Scientist: The target is a DUF3887 domain-containing protein from Shimia: MKKFTAYAALLAICTASVTQAQTNQRTQFNQGLAMFNELVMQHELGEAIDLIQIDKAYGEKDIEALNDVLRKTVPDDFVGSSTVQSAALKNGFRQELLAYWTEAGDYFYVYILMHRREDGFAVLNLQYGKDVQELLGLF

The starting nanobody, with residues numbered sequentially along each chain, is: QVQLQESGGGLVQPGGSLRLSCAASGFTFSIKLMRWYRQAPGEEREFVAFITSSRGVTNYADSVKGRFTISRDNGKNTLYLQMNSLKPEDTAVYFCVAALAGFGVSWGQGTQVTVSS

Co-folded model of the target and the binder:
Amino acid sequence: MKKFTAYAALLAICTASVTQAQTNQRTQFNQGLAMFNELVMQHELGEAIDLIQIDKAYGEKDIEALNDVLRKTVPDDFVGSSTVQSAALKNGFRQELLAYWTEAGDYFYVYILMHRREDGFAVLNLQYGKDVQELLGLF
Amino acid sequence: QVQLQESGGGLVQPGGSLRLSCAASGFTFSIKLMRWYRQAPGEEREFVAFITSSRGVTNYADSVKGRFTISRDNGKNTLYLQMNSLKPEDTAVYFCVAALAGFGVSWGQGTQVTVSS
């Protein structure tokens, strides 16, 4: 009992301190990906893409054009999302394939290849569409 | 230099209302998703609401839906949170948060909201 309680208290203290000091890479990625998924679920593809690009500044018209692509492609409301495949590569590279679907079974996919750098995540390849087999081929 | 300055916090009775403001500078406010978070004493920071740049699409935590309204004025670079029907469990420090590129975020310093009789 004492050893377990002490470990739990120390882990909680260390986790809180590490979380504050590490709001950089791991927490940043998890929060960013969750927000990305929420934006796509709301048909805000342009805002989702803008969230992850570090070297581009998207104007209001660019964001709206990307949103319109998704709204034309899958106009119905999304009811679910999931990660189809995730790969942590060497040296901070990683791939994500994300899926979103409507109640009627209309699917939309987003593939992201990115690299963790000091200033955030550089997006190296971003693809989206309805053909999951083509996107799985990028792994 | 990104700067986010919250204001409008204070002490209010249960059932009361407050309007929070966040003055933003150092980035192009009109094209960035903006968020409110809150942190009660001894708790982790909790998502409250976001608003997109383009069509003003909003999303709320279940605990505040129907009571809180997020809004923005791109002409004034200001984010707002209208809080109605306040409850003691809404007591927290409220933070303005800007979503930056590369999954980056910037946090304001926070404004205290206390709901107590």

Colleague: Every structure and binding outcome here is computed rather than measured.

Scientist: Is S30R with A101G neutral as far as binding goes?

Colleague: No, it's predicted to be beneficial. The starting nanobody has no reliable pose, whereas now Arg30 in CDR1 forms a salt bridge with target Glu60, and Gly101 in CDR3 grazes the target from Asp50 to Ile54. The charge pairing may help, but the changes can't be credited separately. This design becomes the incumbent.

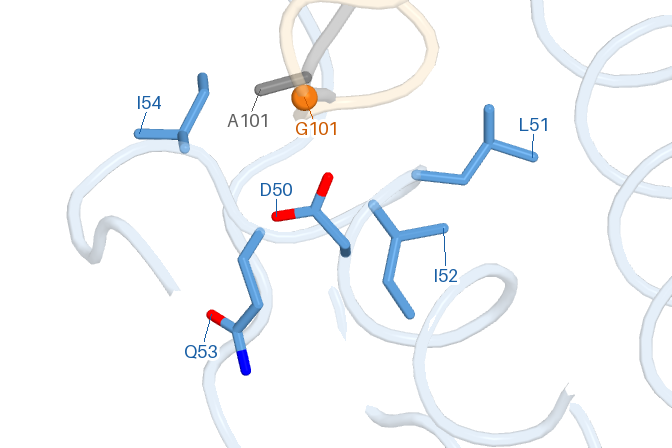
A101G beside target Asp50 to Ile54, with the old side chain gray, the new orange and target residues blue. These views use one predicted model apiece and draw its polar contacts as dashes; some don't hold up in repeat predictions, and the text doesn't count them.

Scientist: Is it true that F50L with S54W would leave binding unaffected?

Colleague: No, predicted binding drops. In the incumbent's CDR2, Phe50 rests against target Met35, Glu38 and Leu39, while Ser54 hydrogen-bonds to target Glu44, Glu47 and Glu64. The variant has no dependable pose. Leucine offers less surface, and tryptophan may be too bulky for that acidic site.

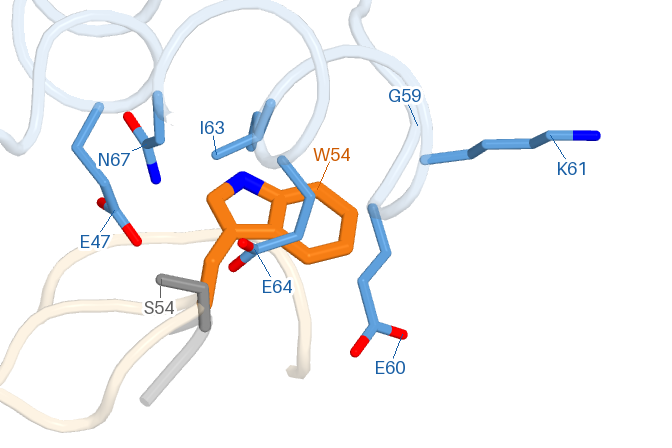
S54W on the earlier pose, near target Glu47, Glu60 and Glu64.

Scientist: After G102W and F103I, does the nanobody bind more or less avidly?

Colleague: Much less avidly, the predictions say, and its placement becomes uncertain. CDR3's Gly102 pairs backbone to backbone with target Leu51, Ile52 and Phe121, and Phe103 nestles against those residues plus target Phe29 and Gly32. Tryptophan could obstruct that close approach, and isoleucine may fill the hydrophobic site poorly.

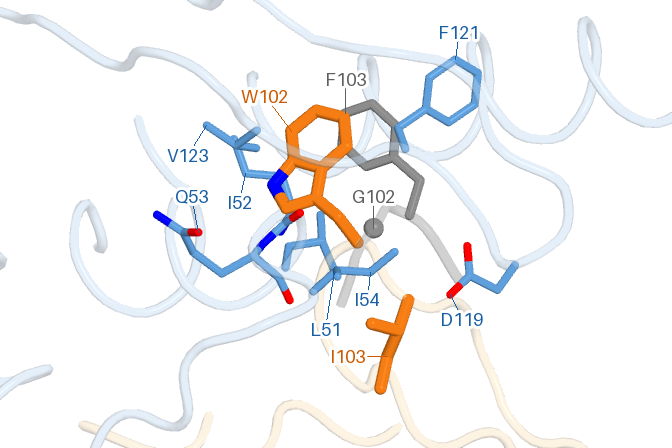
G102W and F103I on the earlier pose, near target Leu51, Ile52 and Phe121.

Scientist: Are G101L and F103V neutral together?

Colleague: No, they're predicted to be strongly detrimental, with no convincing pose. Leucine adds bulk where Gly101 only skims target Asp50 to Ile54, and valine removes the ring lying against target Phe29 and Phe121. Crowding or lost packing could be responsible.

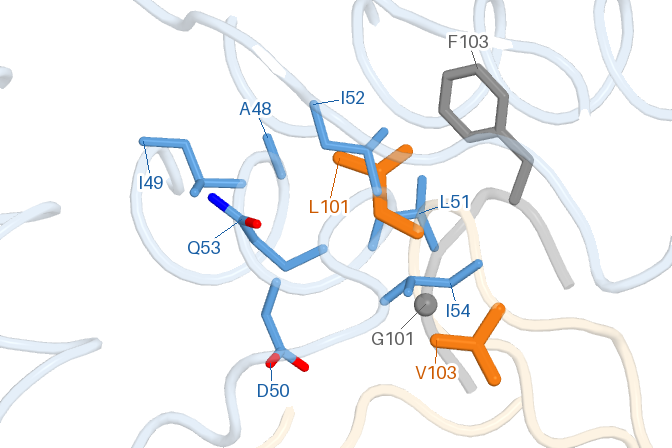
F103V and G101L on the earlier pose, near target Asp50 to Ile54.

Scientist: Would S53T with G101S leave binding unaffected?

Colleague: No, binding is expected to drop. Ser53 in CDR2 hydrogen-bonds to target Glu47, and Gly101 makes only glancing contact. Both changes are modest, and with no trustworthy pose for the variant, the contacts don't explain the loss.

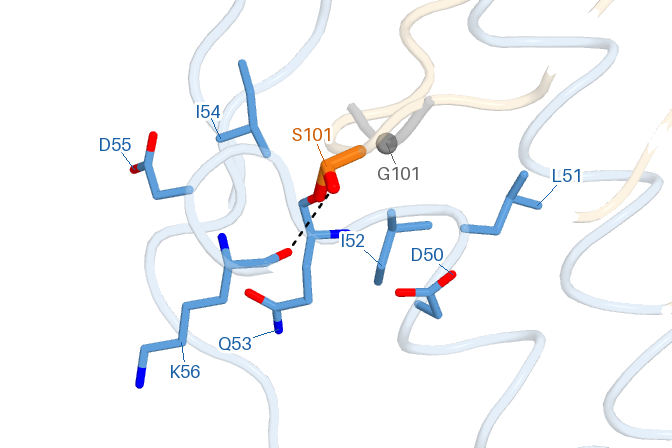
G101S near target Asp50 to Lys56.

Scientist: With L33S and T52S, is binding more or less avid?

Colleague: Less avid, the modelling suggests, again without a settled pose. CDR1's Leu33 leans on target Met35 and Leu39, and CDR2's Thr52 on target Glu44 and Glu47. Serine strips nonpolar surface from both positions, which may loosen the fit.

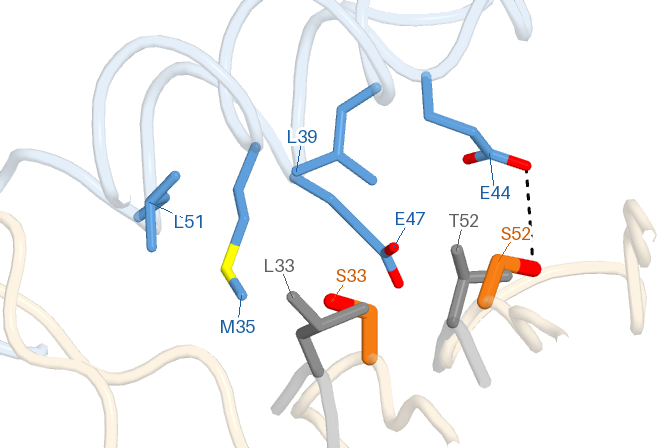
T52S and L33S near target Met35, Leu39, Glu44 and Glu47.

Scientist: Is R30K with A99Y neutral?

Colleague: No, it's computed to be detrimental, and no clear pose emerges. Lysine keeps the charge of Arg30 but may pair differently with target Glu60. Tyrosine may not fit in CDR3 where Ala99 just brushes target Leu51.

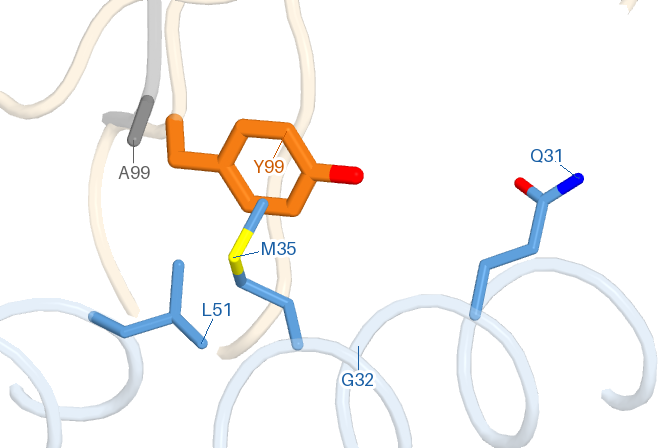
A99Y near target Gln31, Gly32, Met35 and Leu51.

Scientist: Is it true that F29S with G101A would leave binding unaffected?

Colleague: No, predicted binding rises greatly. The pose shifts, and the restored Ala101 packs against target Ile54, which glycine only grazed. The nanobody's Arg30 gains a hydrogen bond to the backbone of target Asp119, and its Lys32 gains one to that of target Asp50, plus contact with Leu51. Its Leu33 and Phe50 lose some packing, notably on target Met35. Neither phenylalanine nor serine at CDR1 position 29 steadily touches the target, so any effect there is probably indirect. This is the new incumbent.

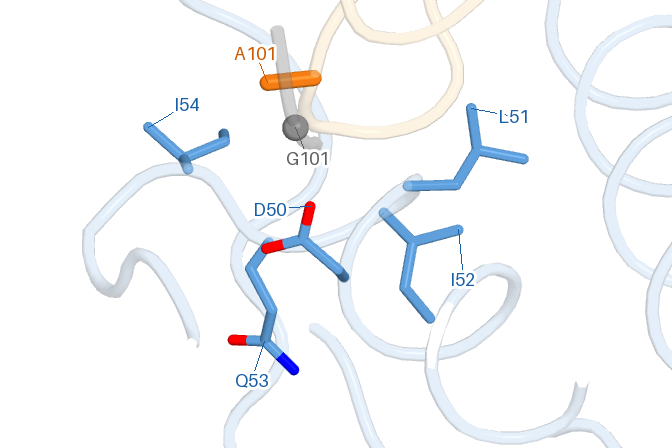
G101A beside target Asp50 to Ile54.

Scientist: After K32L and S54N, does it bind more or less avidly?

Colleague: Far less avidly, by prediction, and the pose becomes unreliable. The nanobody's Lys32 forms a salt bridge and hydrogen bond with target Asp50, neither of which a leucine side chain can supply. Asparagine may also fail to reproduce Ser54's hydrogen bond to target Glu47.

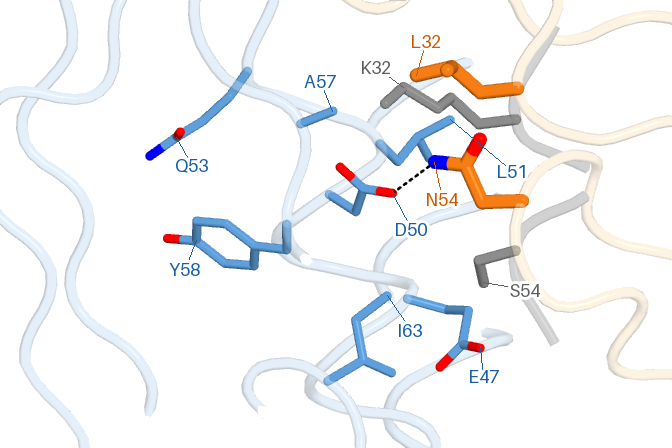
K32L and S54N near target Glu47, Asp50 and Leu51.

Scientist: Is L33I with F103L neutral for binding?

Colleague: No, it's predicted to be very detrimental. The nanobody's Ile33 touches target Leu39 and Leu51, as leucine does. But Leu103 misses target Leu33, Met114 and Phe121, all of which Phe103 reaches, suggesting an underfilled pocket. The nanobody's Lys32 also loses its hydrogen bond to the backbone of target Asp50.

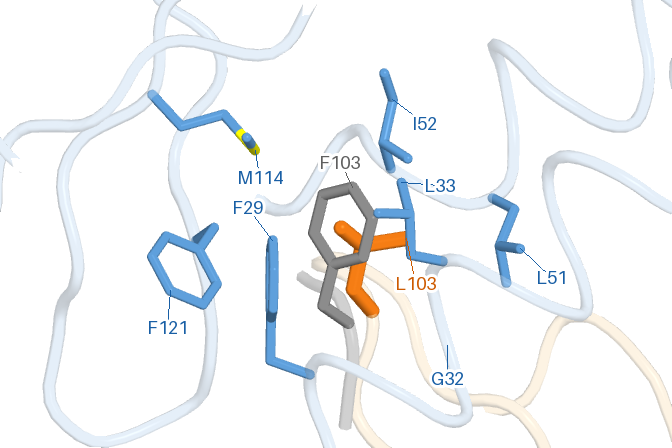
F103L among target Phe29, Leu33, Ile52, Met114 and Phe121.

Scientist: Would G102D with V105I leave binding unaffected?

Colleague: No, modelled binding drops. Asp102 loses glycine's backbone pairing with target Ile52 and Phe121, and sits loosely near target Asp119, where like charges may repel. Further along CDR3, Ile105 only brushes target Gln31 and Met35, lacking valine's backbone hydrogen bond to target Gln28. The nanobody's Lys32 loses its salt bridge too.

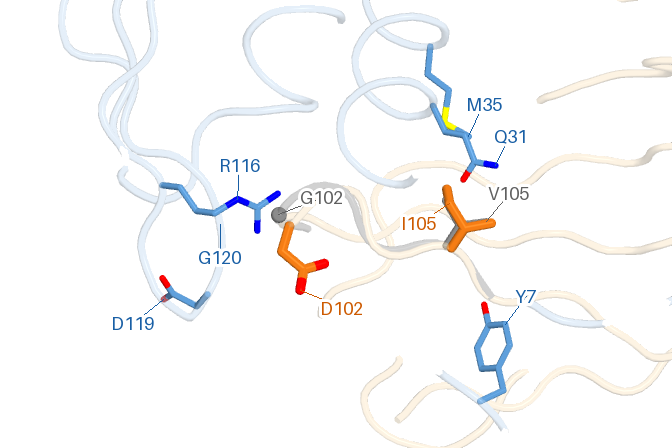
G102D and V105I near target Gln31, Met35 and Asp119, with the old binder laid onto the new pose.

Scientist: Do S54G and G102L make binding more or less avid?

Colleague: Much less avid, it seems from the predictions. Gly54 has no hydroxyl to bond with target Glu47. Leu102 packs against target Gly32 and Ile52, but its backbone pairs with target Leu51 instead of Ile52 and Phe121. The pose moves, breaking the salt bridges from nanobody Arg35 to target Glu38 and nanobody Arg55 to target Glu47. The added packing apparently can't compensate.

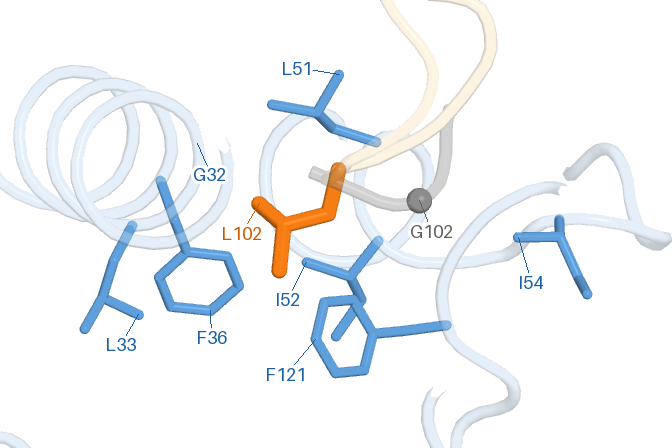
G102L near target Gly32, Leu51, Ile52 and Phe121.

Scientist: Are R35H and S53V neutral together?

Colleague: No, they're predicted to be beneficial. His35 in CDR1 keeps arginine's contact with target Met35 and trades the salt bridge to target Glu38 for a hydrogen bond. The nanobody's Leu33 and Phe50 regain packing on target Met35 and Glu38 respectively, perhaps because histidine leaves more room, though its Asn59 loses a hydrogen bond to target Gln42. Neither Ser53 nor Val53 makes steady contact in this pose, so that change's share is unclear. Both are carried into the new incumbent.

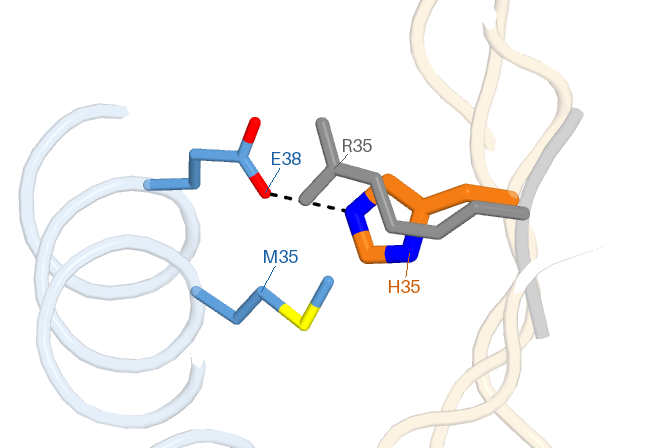
R35H beside target Met35 and Glu38.

Scientist: Is it true that L33M with T52S would leave binding unaffected?

Colleague: No, computed binding falls. The nanobody's Met33 keeps contact with target Leu51 but touches Leu39 instead of Met35. Ser52 retains threonine's hydrogen bond to target Glu47 without the packing. The missing methyl may matter, though T52S has only appeared alongside a change at position 33.

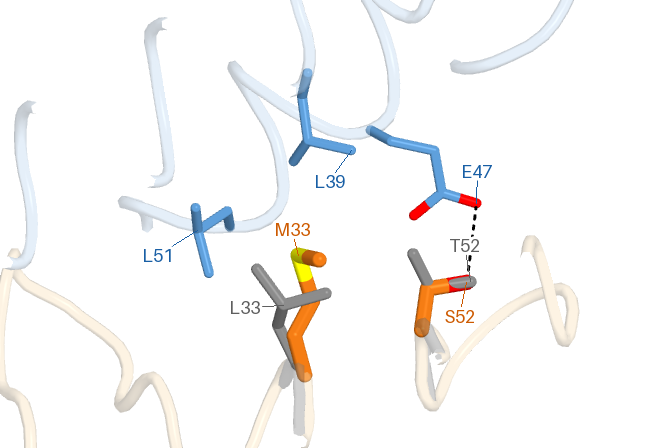
L33M and T52S near target Leu39, Glu47 and Leu51, with the old binder laid onto the new pose.

Scientist: After N59Y and G102V, does it bind more or less avidly?

Colleague: Far less avidly, the modelling indicates. In CDR2, Tyr59 contacts target Glu38, whereas asparagine contacts Gln42. Val102, like leucine there, pairs with the backbone of target Leu51 rather than Ile52 and Phe121, suggesting that a side chain displaces the loop. The nanobody's Lys32 gains hydrogen bonds, but its Ser54 and Arg55 lose their polar links to target Glu47.

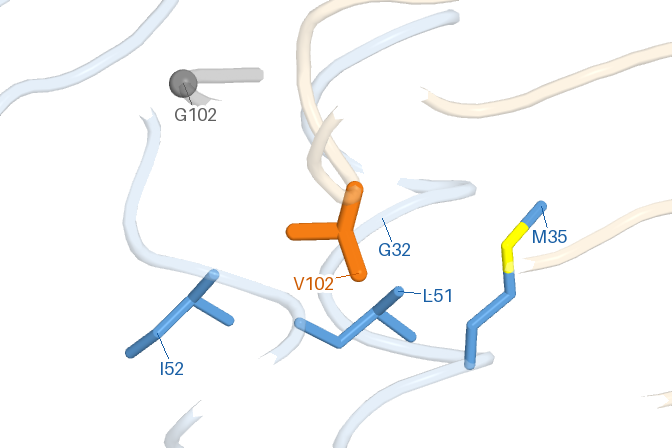
G102V near target Gly32, Leu51 and Ile52, with the old binder laid onto the new pose.

Scientist: Is V97F with G104R neutral as far as binding goes?

Colleague: Yes, it's predicted to be about neutral. In CDR3, Phe97 packs against target Met35, which Val97 only grazes. Arg104 hydrogen-bonds to target Gln28, which glycine hardly touches, and lies against target Asp119 and Gly120. However, the nanobody's Val105 loses contact with target Met35, so gains and losses may cancel. The incumbent stays.

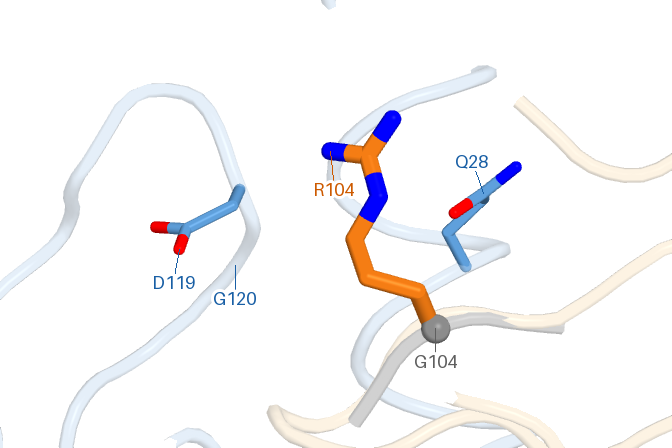
G104R near target Gln28, Asp119 and Gly120.

Scientist: Which design comes out best overall?

Colleague: The one carrying F29S, S30R, R35H and S53V, which has a confident modelled interface and is predicted to bind far better than the start: QVQLQESGGGLVQPGGSLRLSCAASGFTSRIKLMHWYRQAPGEEREFVAFITVSRGVTNYADSVKGRFTISRDNGKNTLYLQMNSLKPEDTAVYFCVAALAGFGVSWGQGTQVTVSS

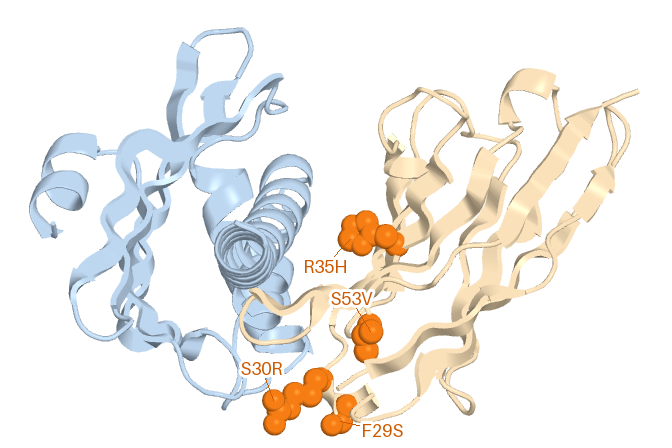
The final complex, with the target pale blue, the binder pale orange and side chains differing from the start as orange spheres.

Scientist: So what does this target want from a binder?

Colleague: The predictions favor a CDR3 that fits closely against a hydrophobic patch: Ala101 against target Ile54, Gly102 pairing with the backbone of target Ile52 and Phe121, and aromatic Phe103 reaching target Phe29, Leu33, Met114 and Phe121. Beside it, the binder's Val105 and framework Trp107 engage target Gln28 and Gln31, while its Leu33 and Phe50 supply nonpolar surface for target Met35, Leu39 and Leu51.

For the target's acidic residues, they favor positive charges and hydrogen-bond donors on the binder: Lys32 for Asp50, His35 for Glu38, Arg55 for Glu44 and Glu47, and the small hydroxyl-bearing Thr52 and Ser54 for Glu47.

They disfavor any side chain tried at binder position 102, aliphatic replacements for Phe103, and loss of Lys32's charge or Ser54's hydroxyl. Since the changes all come in pairs, these preferences are inferences, best supported where several designs agree.